# Side-chain replacements in a nanobody directed at NIS1

A leucine at the very end of the target sequence marks the site considered here, offering both a hydrophobic side chain and polar backbone atoms. The target is the secreted protein NIS1 from Diaporthales, and the binder is a 113-residue nanobody (VHH).

Target sequence: MRASSVLTASASLFSLAHARIFGVGVPSTIKPGDTFDLIIEAQNYIQPVTDVAIAVGYSLGGAPAADGLGIFLTAFDLVDESNVPVNYNKSVTLPATAHTGAATFTASLTTLYGARYEPTLVPFSISFTIGNETSTAYVYDGL

Starting nanobody: QVQLQESGGGLVQAGGSLRLSCAASGNDLSHYAVGWYRQAPGKEREFVAAIFTNGITDYADSVKGRFTISRDNAKNTVYLQMNSLKPEDTAVYYCASGARRYWGQGTQVTVSS

The two are predicted to dock like this:
Amino acid sequence: MRASSVLTASASLFSLAHARIFGVGVPSTIKPGDTFDLIIEAQNYIQPVTDVAIAVGYSLGGAPAADGLGIFLTAFDLVDESNVPVNYNKSVTLPATAHTGAATFTASLTTLYGARYEPTLVPFSISFTIGNETSTAYVYDGL
Amino acid sequence: QVQLQESGGGLVQAGGSLRLSCAASGNDLSHYAVGWYRQAPGKEREFVAAIFTNGITDYADSVKGRFTISRDNAKNTVYLQMNSLKPEDTAVYYCASGARRYWGQGTQVTVSS
């Protein structure tokens, strides 16, 4: 299986690729109590990146106070998923007690850029609706 | 309806400067990340610079130290200051938001040697 060996070596080279998180997405409408996928959009980047964690929350109406997350939902350790230029998902549950209406989903990504490991807080903010059904349509913030 | 409009492109000699503007209507850019991209003839569109809502910026290595992205929230406008321009900076420049769901029509930058 010489072709498999070449593909294995090519896959190993992909594991050395660098990637950065450029965006996040959530369903445009989310039902209280539902578990939904947070889409994390990653693309090639020429410097190494250590994505440490992403913390997520929401607020009713507009965005929360500056640098705030509103009502905390959850957080994820991302270290093992860093530098992979493929979109991936994290499961998030909206509390069953969430009130319906216009809302804002917020995220704070803690990341270390480049060989200096420059610690950076990257914010994302997405308007969505808390409603009767979780949509298949998504809304995004990012580059 | 979100609409983005680039302006400020033109012809400039190598070593010169231009300032591009990205004005928005239909959304408030102060609440979203904004990116600049460029596309040279026959090439893929490539990332140039970004600004996040907290003021953090990022740059492609090819433009780092020469280009500066900034935001004027009162004018709902994002700028790209381009200094020390090179012929390889020749491209159509686009601004984008919504994780590349909304794009302007582009502005041509041509750098002569």
């Amino acid at each position: 299986m010489r072709a498999s060996s070449v593909l294995t070596a090519s896959a190993s080279l992909f594991s050395l690729a660098h990637a950065r998180i450029f965006g996040v997405g959530v369903p445009s409408t989310i039902k209280p109590g539902d578990t939904f996928d947070l889409i994390i959009e990653a693309q090639n980047y020429i410097q190494p990146v250590t994505d440490v964690a992403i913390a997520v929350g929401y607020s009713l109406g507009g965005a929360p106070a500056a640098d705030g997350l509103g009502i905390f939902l959850t957080a994820f350790d991302l270290v093992d998923e860093s530098n992979v230029p493929v979109n991936y998902n994290k499961s998030v549950t909206l509390p069953a007690t969430a009130h319906t209406g216009a809302a804002t989903f917020t995220a704070s990504l803690t990341t270390l850029y480049g060989a200096r490991y420059e610690p950076t807080l990257v914010p994302f903010s997405i308007s969505f609706t808390i409603g009767n059904e979780t949509s298949t349509a998504y809304v995004y913030d990012g580059l | 309806q979100v609409q983005l409009q680039e302006s400020g492109g033109g012809l400039v000699q190598a070593g010169g400067s231009l300032r591009l503007s990205c004005a928005a209507s239909g959304n408030d850019l102060s609440h979203y990340a904004v990116g600049w991209y460029r596309q040279a003839p026959g090439k893929e569109r490539e990332f140039v610079a970004a600004i996040f809502t907290n003021g953090i910026t990022d740059y492609a290595d090819s433009v780092k130290g020469r280009f500066t992205i900034s935001r004027d929230n009162a004018k709902n406008t994002v700028y790209l200051q381009m200094n020390s321009l090179k012929p390889e900076d020749t491209a159509v420049y686009y601004c984008a938001s919504g994780a590349r769901r909304y794009w302007g029509q582009g502005t041509q930058v041509t750098v002569s040697s």

All structures and outcomes below are computed predictions rather than measurements, and real binding may differ. Numbering is sequential along each chain and follows no antibody scheme.

In the starting complex, binder Ala50, Phe52 and Arg100 gather around that leucine, target Leu143, while the backbones of binder Ala33 and Ala99 hydrogen-bond to target Asp141 and Gly142, respectively. Salt bridges join binder Asp58 to target Arg20 and binder Arg101 to target Glu41. Each mutant is made from, and compared with, the best design so far, called the parent. Replacements carry forward only where stated.

## 1. T53I/G98S

Binder Thr53 in CDR2 grazes target Pro123, and binder Gly98 in CDR3 lies just within reach of target Tyr140 and Gly142. For this mutant, predicted affinity falls relative to the parent. The nanobody can no longer be placed reliably. A side chain at position 98 may crowd the target, although the two replacements are not separated.

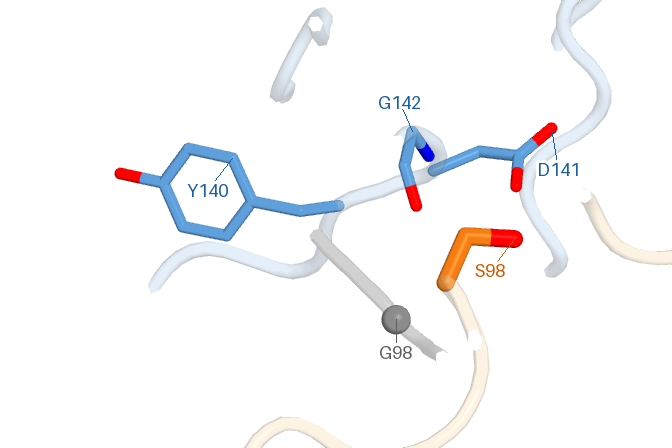
G98S overlaid on the parent's pose, with the old residue in gray, the new side chain in orange and target Tyr140, Asp141 and Gly142 in blue. Here and below, any dashes link polar atoms that lie close in one sampled model; some don't hold up in repeat predictions, and the text doesn't count them.

## 2. G98Y/R101G

Binder Gly98 changes together with CDR3 Arg101, which pairs with target Glu41 and rests against target Tyr140. Relative to the parent, G98Y/R101G is predicted to disfavor complex formation. No dependable binding geometry emerges. Either the added bulk or the removal of the salt-bridging side chain could be responsible.

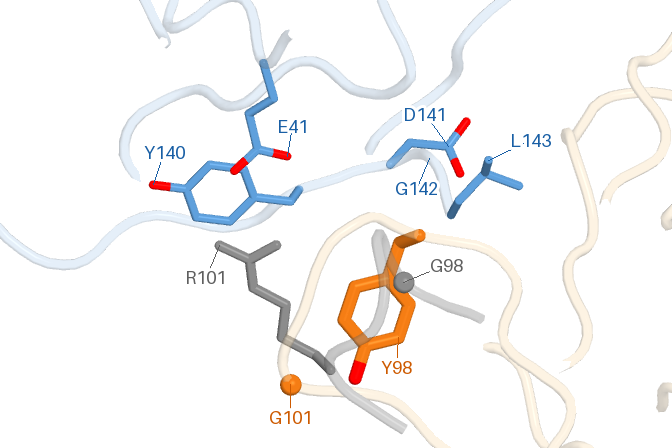
G98Y/R101G with target Glu41 and Tyr140 through Leu143.

## 3. Y32R/R101H

Binder Tyr32 in CDR1 lies against target Asp141, and binder Arg101 bridges to target Glu41. With both replaced, the parent is expected to remain the better binder. The mutant's placement is uncertain, so there is no evidence that the new arginine pairs with target Asp141. Histidine, short and mostly neutral, is probably a poor substitute at position 101.

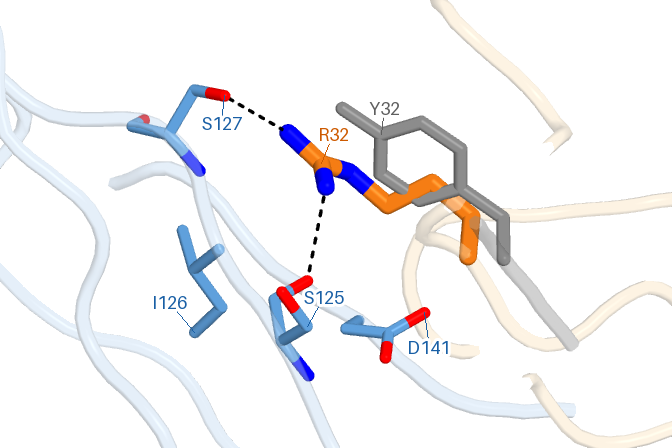
Y32R with target Ser125, Ile126, Ser127 and Asp141.

## 4. R101F

Binder Arg101, the partner of target Glu41 and Tyr140, is now replaced alone. Computed affinity drops below that of the parent, and the complex is poorly defined. Phenylalanine could in principle stack with a tyrosine but cannot pair with a carboxylate, which suggests that arginine's charge and reach matter here.

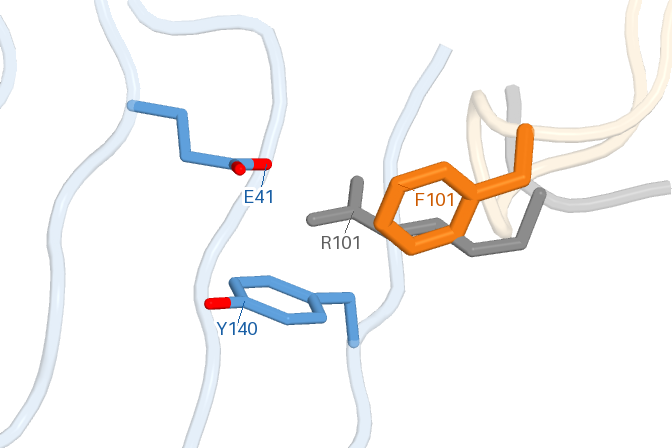
R101F with target Glu41 and Tyr140.

## 5. F52I/D58Y/R100K

Binder Phe52 covers target Val122, Pro123 and Leu143, and binder Asp58 pairs with target Arg20. Binder Arg100 hydrogen-bonds to target Gln43 and to the backbone of target Leu143, against which it also rests. In the prediction, these replacements make association less favorable than for the parent. No clear docking arrangement is found. Loss of the aromatic ring, the acidic group or the guanidinium could each contribute.

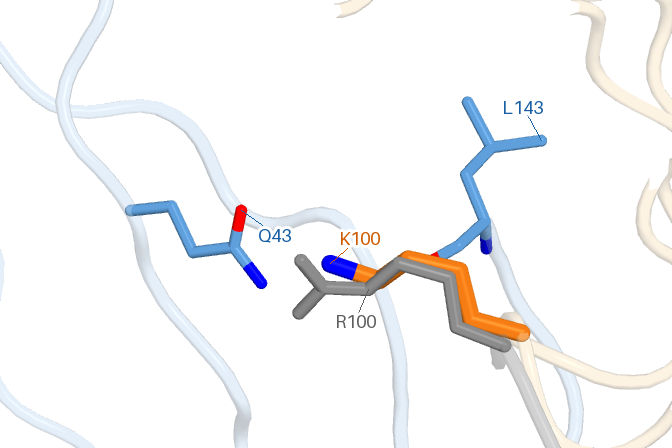
R100K overlaid on the parent's pose, with target Gln43 and Leu143.

## 6. H31L/T53S

Binder His31 in CDR1 and Thr53 in CDR2 make only glancing contact with target Ser125 and Pro123, respectively. With H31L/T53S in place, the mutant is predicted to outperform the parent as a binder, and it becomes the new parent.

Binder Leu31 reaches target Ala63, binder Ser53 remains marginal, and binder Ala99 gains contact with target Tyr140. The nonpolar pairing of leucine with a loop alanine plausibly explains the gain, but neither replacement is tested alone.

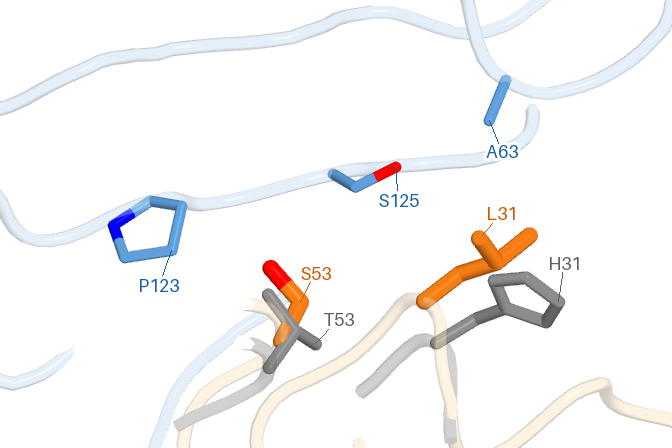
H31L/T53S with target Ala63, Pro123 and Ser125.

## 7. F52L/N54D/R100K

Binder Phe52 and Arg100 both contact target Leu143, while binder Asn54 hydrogen-bonds to the backbone of target Leu121 and leans on target Pro123. Predicted affinity falls sharply relative to the parent. The mutant has no trustworthy orientation on the target. Possible causes are a looser fit around target Leu143 and the cost of holding a charged aspartate against a largely nonpolar patch.

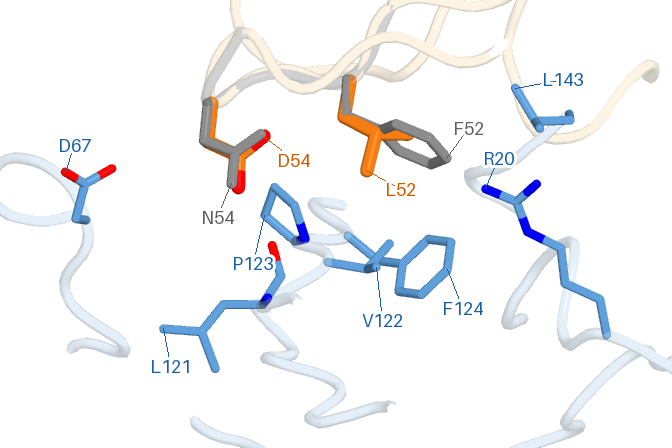
F52L/N54D overlaid on the parent's pose, with target residues including Leu121, Val122, Pro123 and Leu143.

## 8. N54Y/R101L

Binder Asn54 engages target Leu121 and Pro123, and binder Arg101 engages target Glu41 and Tyr140. Relative to the parent, N54Y/R101L is computed to disfavor complex formation strongly. New contacts cannot be assigned with confidence. Leucine, like phenylalanine in mutant 4, cannot keep the salt bridge, and the larger residue at position 54 may add to the cost.

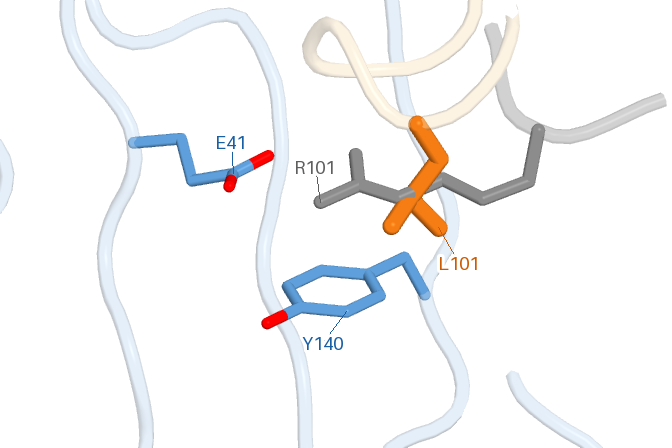
R101L with target Glu41 and Tyr140.

## 9. Y32F/F52Y/I56L

In the current parent, binder Tyr32 lies across target Ser125, Ile126 and Asp141 and hydrogen-bonds to target Ser127. Binder Phe52 covers target Val122, Pro123 and Leu143, and binder Ile56 meets target Thr120. Once these replacements are made, the mutant is expected to bind far better than the parent, and all three carry forward.

Binder Tyr52 keeps the ring's nonpolar contacts and adds a hydrogen bond to target Arg20, while binder Leu56 still meets target Thr120. Binder Phe32 retains its packing without the hydrogen bond, and binder Ala99 loses contact with target Tyr140. The new bond from position 52 is an attractive explanation, though the gain can be assigned only to the set.

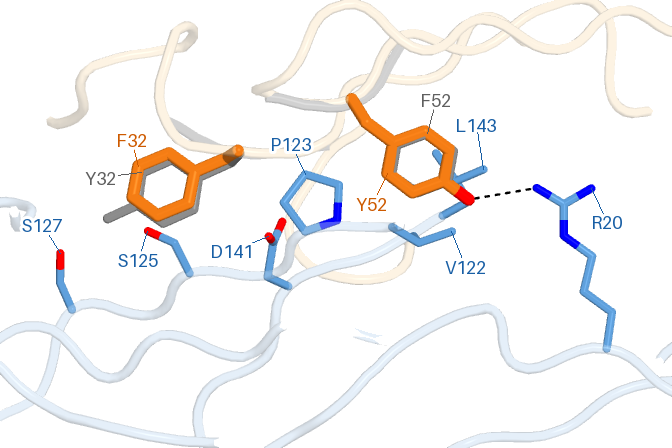
Y32F/F52Y with target Arg20, Val122, Pro123, Ser125, Ser127, Asp141 and Leu143.

## 10. F32Y

Binder Phe32, which contacts target Ser125, Ile126 and Asp141, returns to tyrosine. Predicted affinity rises relative to the parent, and the replacement is kept.

The ring stays against target Ile126 and Asp141, and the residue now hydrogen-bonds to the backbone of target Ser127. Elsewhere, binder Asn54 loses its bond to target Leu121. Since only a hydroxyl is added, its hydrogen bond is the likely benefit. This also suggests that mutant 9 owes its advantage to one or both of its CDR2 replacements.

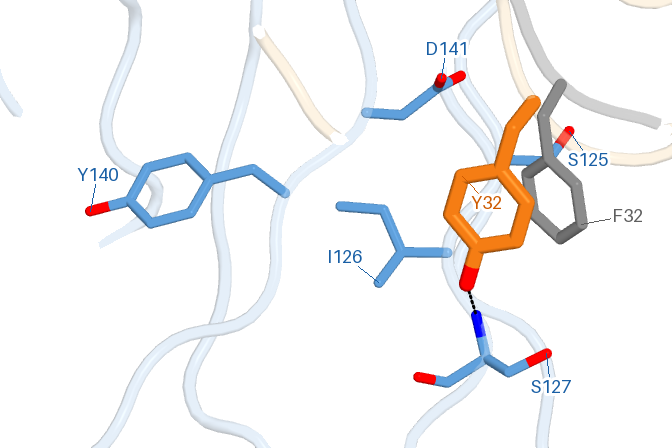
F32Y with target Ser125, Ile126, Ser127, Tyr140 and Asp141.

## 11. V34K

Binder Val34 in CDR1 only brushes target Leu143. Compared with the parent, V34K is predicted to disfavor the complex. The lysine makes no persistent contact with the target, so contacts do little to explain the result. A long, charged side chain may disturb the nanobody's own packing.

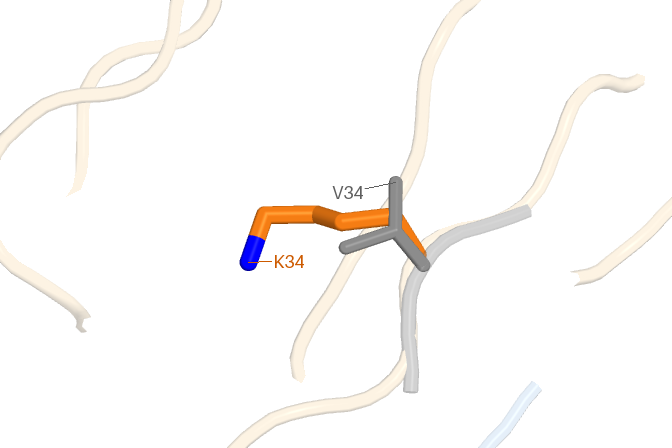
V34K, with no target residue near enough to be drawn.

## 12. Y52F/R101Y

Binder Tyr52 hydrogen-bonds to target Arg20 from its nonpolar patch, and binder Arg101 pairs with target Glu41. If both are replaced, the parent is expected to be much the better binder. The prediction settles on no reliable complex. The replacements remove the groups behind both polar interactions, so the value of the hydroxyl alone remains open.

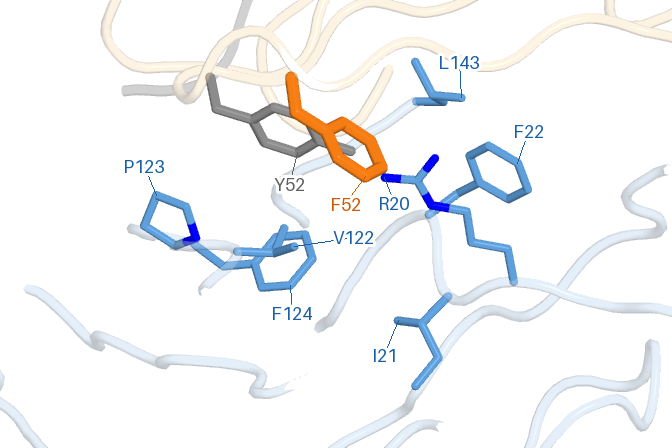
Y52F with target residues including Arg20, Val122, Pro123 and Leu143.

## 13. Y52F/N54Y/L56Y

Within CDR2, binder Tyr52 bonds to target Arg20, binder Asn54 rests on target Pro123, and binder Leu56 contacts target Thr120 and Val122. For this mutant, modelled affinity falls far below the parent's.

Binder Phe52 keeps the nonpolar contacts but loses the bond to target Arg20. Binder Tyr54 hydrogen-bonds to the backbone of target Pro64 and touches target Ala66, while binder Tyr56 spreads over target Thr120, Val122 and Pro123. These new contacts apparently fail to offset the missing hydroxyl or the cost of fitting two more rings into the loop.

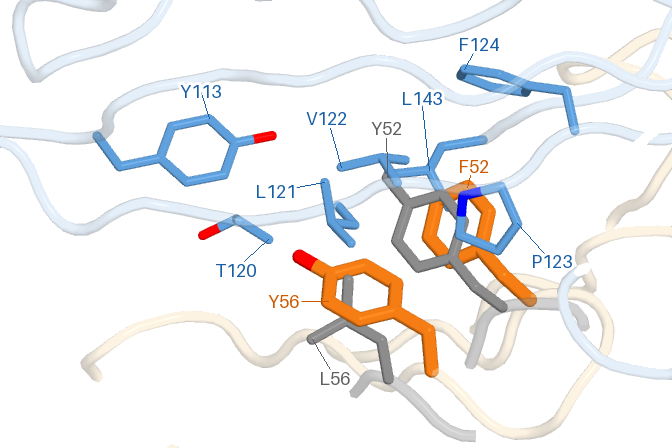
Y52F/L56Y with target residues including Thr120, Val122, Pro123 and Leu143.

## 14. R100M/R101N

Binder Arg100 bonds to target Gln43 and lies along target Leu143, and binder Arg101 engages target Glu41 and Tyr140. Relative to the parent, R100M/R101N is predicted to hinder association severely. The interface is left unresolved. Methionine offers length without hydrogen-bond donors, and asparagine is short and neutral, so both may fail to satisfy this polar region.

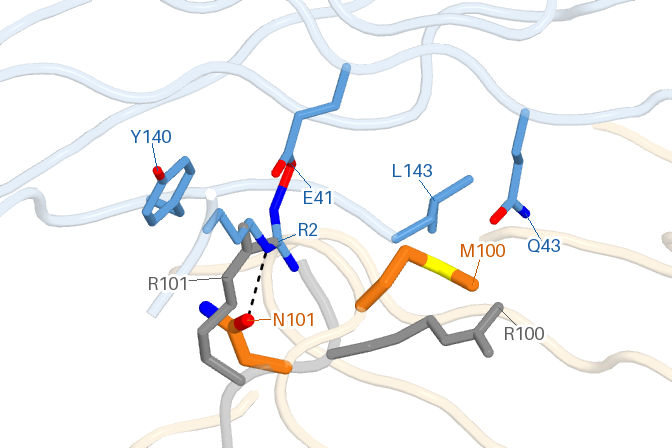
R100M/R101N with target Arg2, Glu41, Gln43, Tyr140 and Leu143.

## 15. L31A/A99G/R101K

Binder Leu31 contacts target Ala63 and Ser125, bonding to the latter through its own backbone. Binder Ala99 pairs backbone to backbone with target Gly142, and binder Arg101 bridges to target Glu41. With all three replaced, the parent remains by far the better predicted binder. The mutant cannot be positioned with any certainty. Keeping a positive charge is not enough in this combination, though reduced packing at position 31 or added flexibility at 99 could matter as much as the lysine.

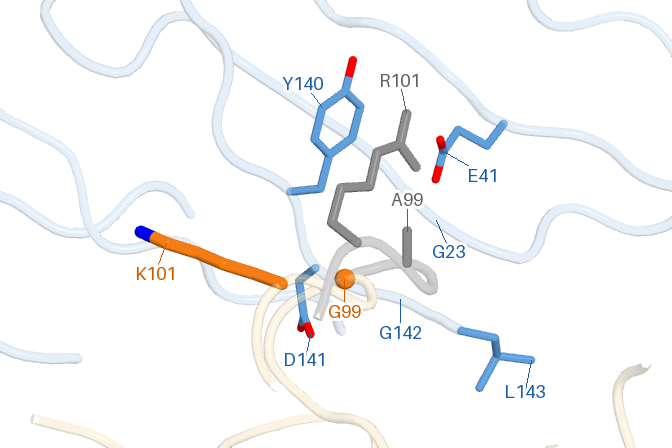
A99G/R101K with target Gly23, Glu41 and Tyr140 through Leu143.

## 16. G98I

Binder Gly98 skims target Tyr140, Asp141 and Gly142. For G98I, computed affinity drops steeply from the parent's, and no credible binding mode is obtained. The glycine probably lets CDR3 approach the end of the target chain closely, a reading consistent with the serine and tyrosine in mutants 1 and 2.

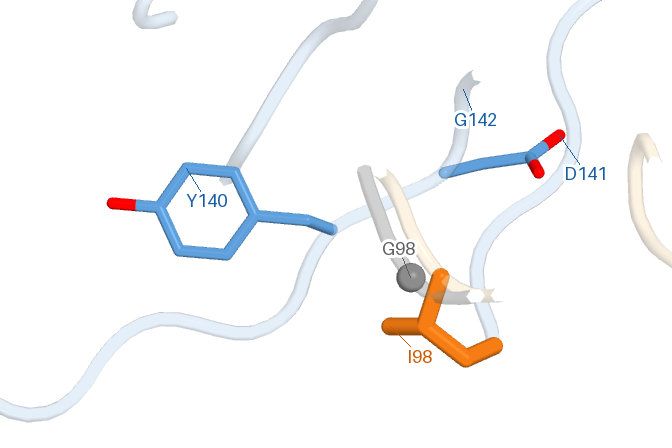
G98I with target Tyr140, Asp141 and Gly142.

## 17. Y52R

Binder Tyr52 covers target Val122, Pro123 and Leu143 and bonds to target Arg20. Against the parent, Y52R is expected to disfavor complex formation greatly. The nanobody's position becomes doubtful. Arginine probably suits the nonpolar patch less well than a ring does, and it may repel target Arg20.

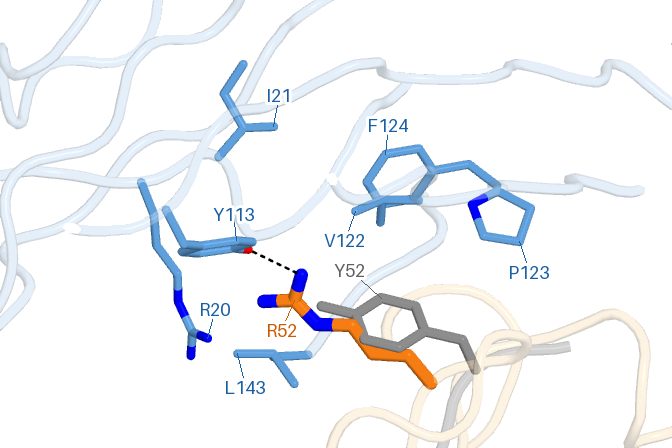
Y52R with target residues including Arg20, Val122, Pro123 and Leu143.

## 18. A50F

Binder Ala50 in CDR2 sits directly against target Leu143. If phenylalanine takes its place, the parent is predicted to bind far better than the mutant. No well-defined complex results. Although hydrophobic, the ring probably fills the space that the target leucine needs.

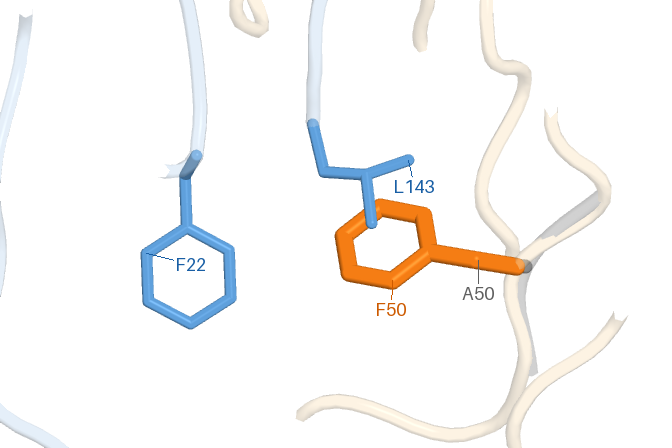
A50F overlaid on the parent's pose, with target Phe22 and Leu143.

## The resulting design and the preferences of the site

The best design is mutant 10, which differs from the start by H31L/F52Y/T53S/I56L. It is predicted to bind far better than the starting nanobody, and its interface is modelled with confidence.

Final sequence: QVQLQESGGGLVQAGGSLRLSCAASGNDLSLYAVGWYRQAPGKEREFVAAIYSNGLTDYADSVKGRFTISRDNAKNTVYLQMNSLKPEDTAVYYCASGARRYWGQGTQVTVSS

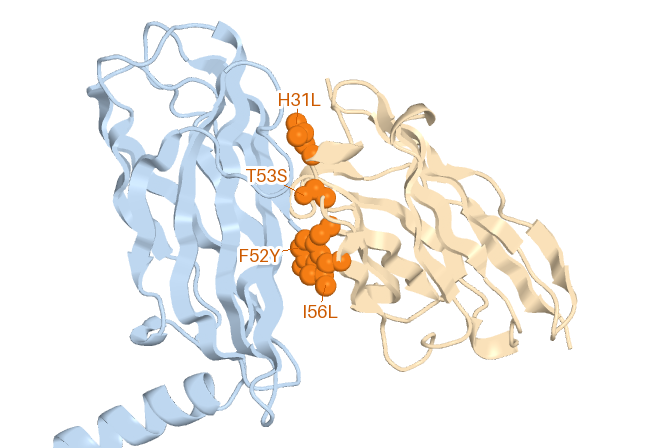
The whole final complex, with the target in pale blue, the binder in pale orange and the side chains that differ from the start as orange spheres.

The predictions favor a binder that encloses the end of the target chain while leaving it room. Around target Leu143, this means a small residue at binder position 50 and an aromatic ring at 52, apparently best a tyrosine that also reaches target Arg20. Glycine is preferred at binder position 98, near the backbone hydrogen bonds that binder Ala33 and Ala99 make with target Asp141 and Gly142.

Around this center, the predictions favor binder Arg101 opposite target Glu41 and binder Tyr32 bonded to the backbone of target Ser127. The best design also keeps binder Asp58 and Arg100 for target Arg20 and Gln43, and it makes nonpolar contacts through binder Leu31 and Leu56, although none of these four positions is tested alone. The changes to avoid, on these predictions, are bulk at binder positions 50 and 98, a positive charge at 34 or 52, and loss of the arginine at 101.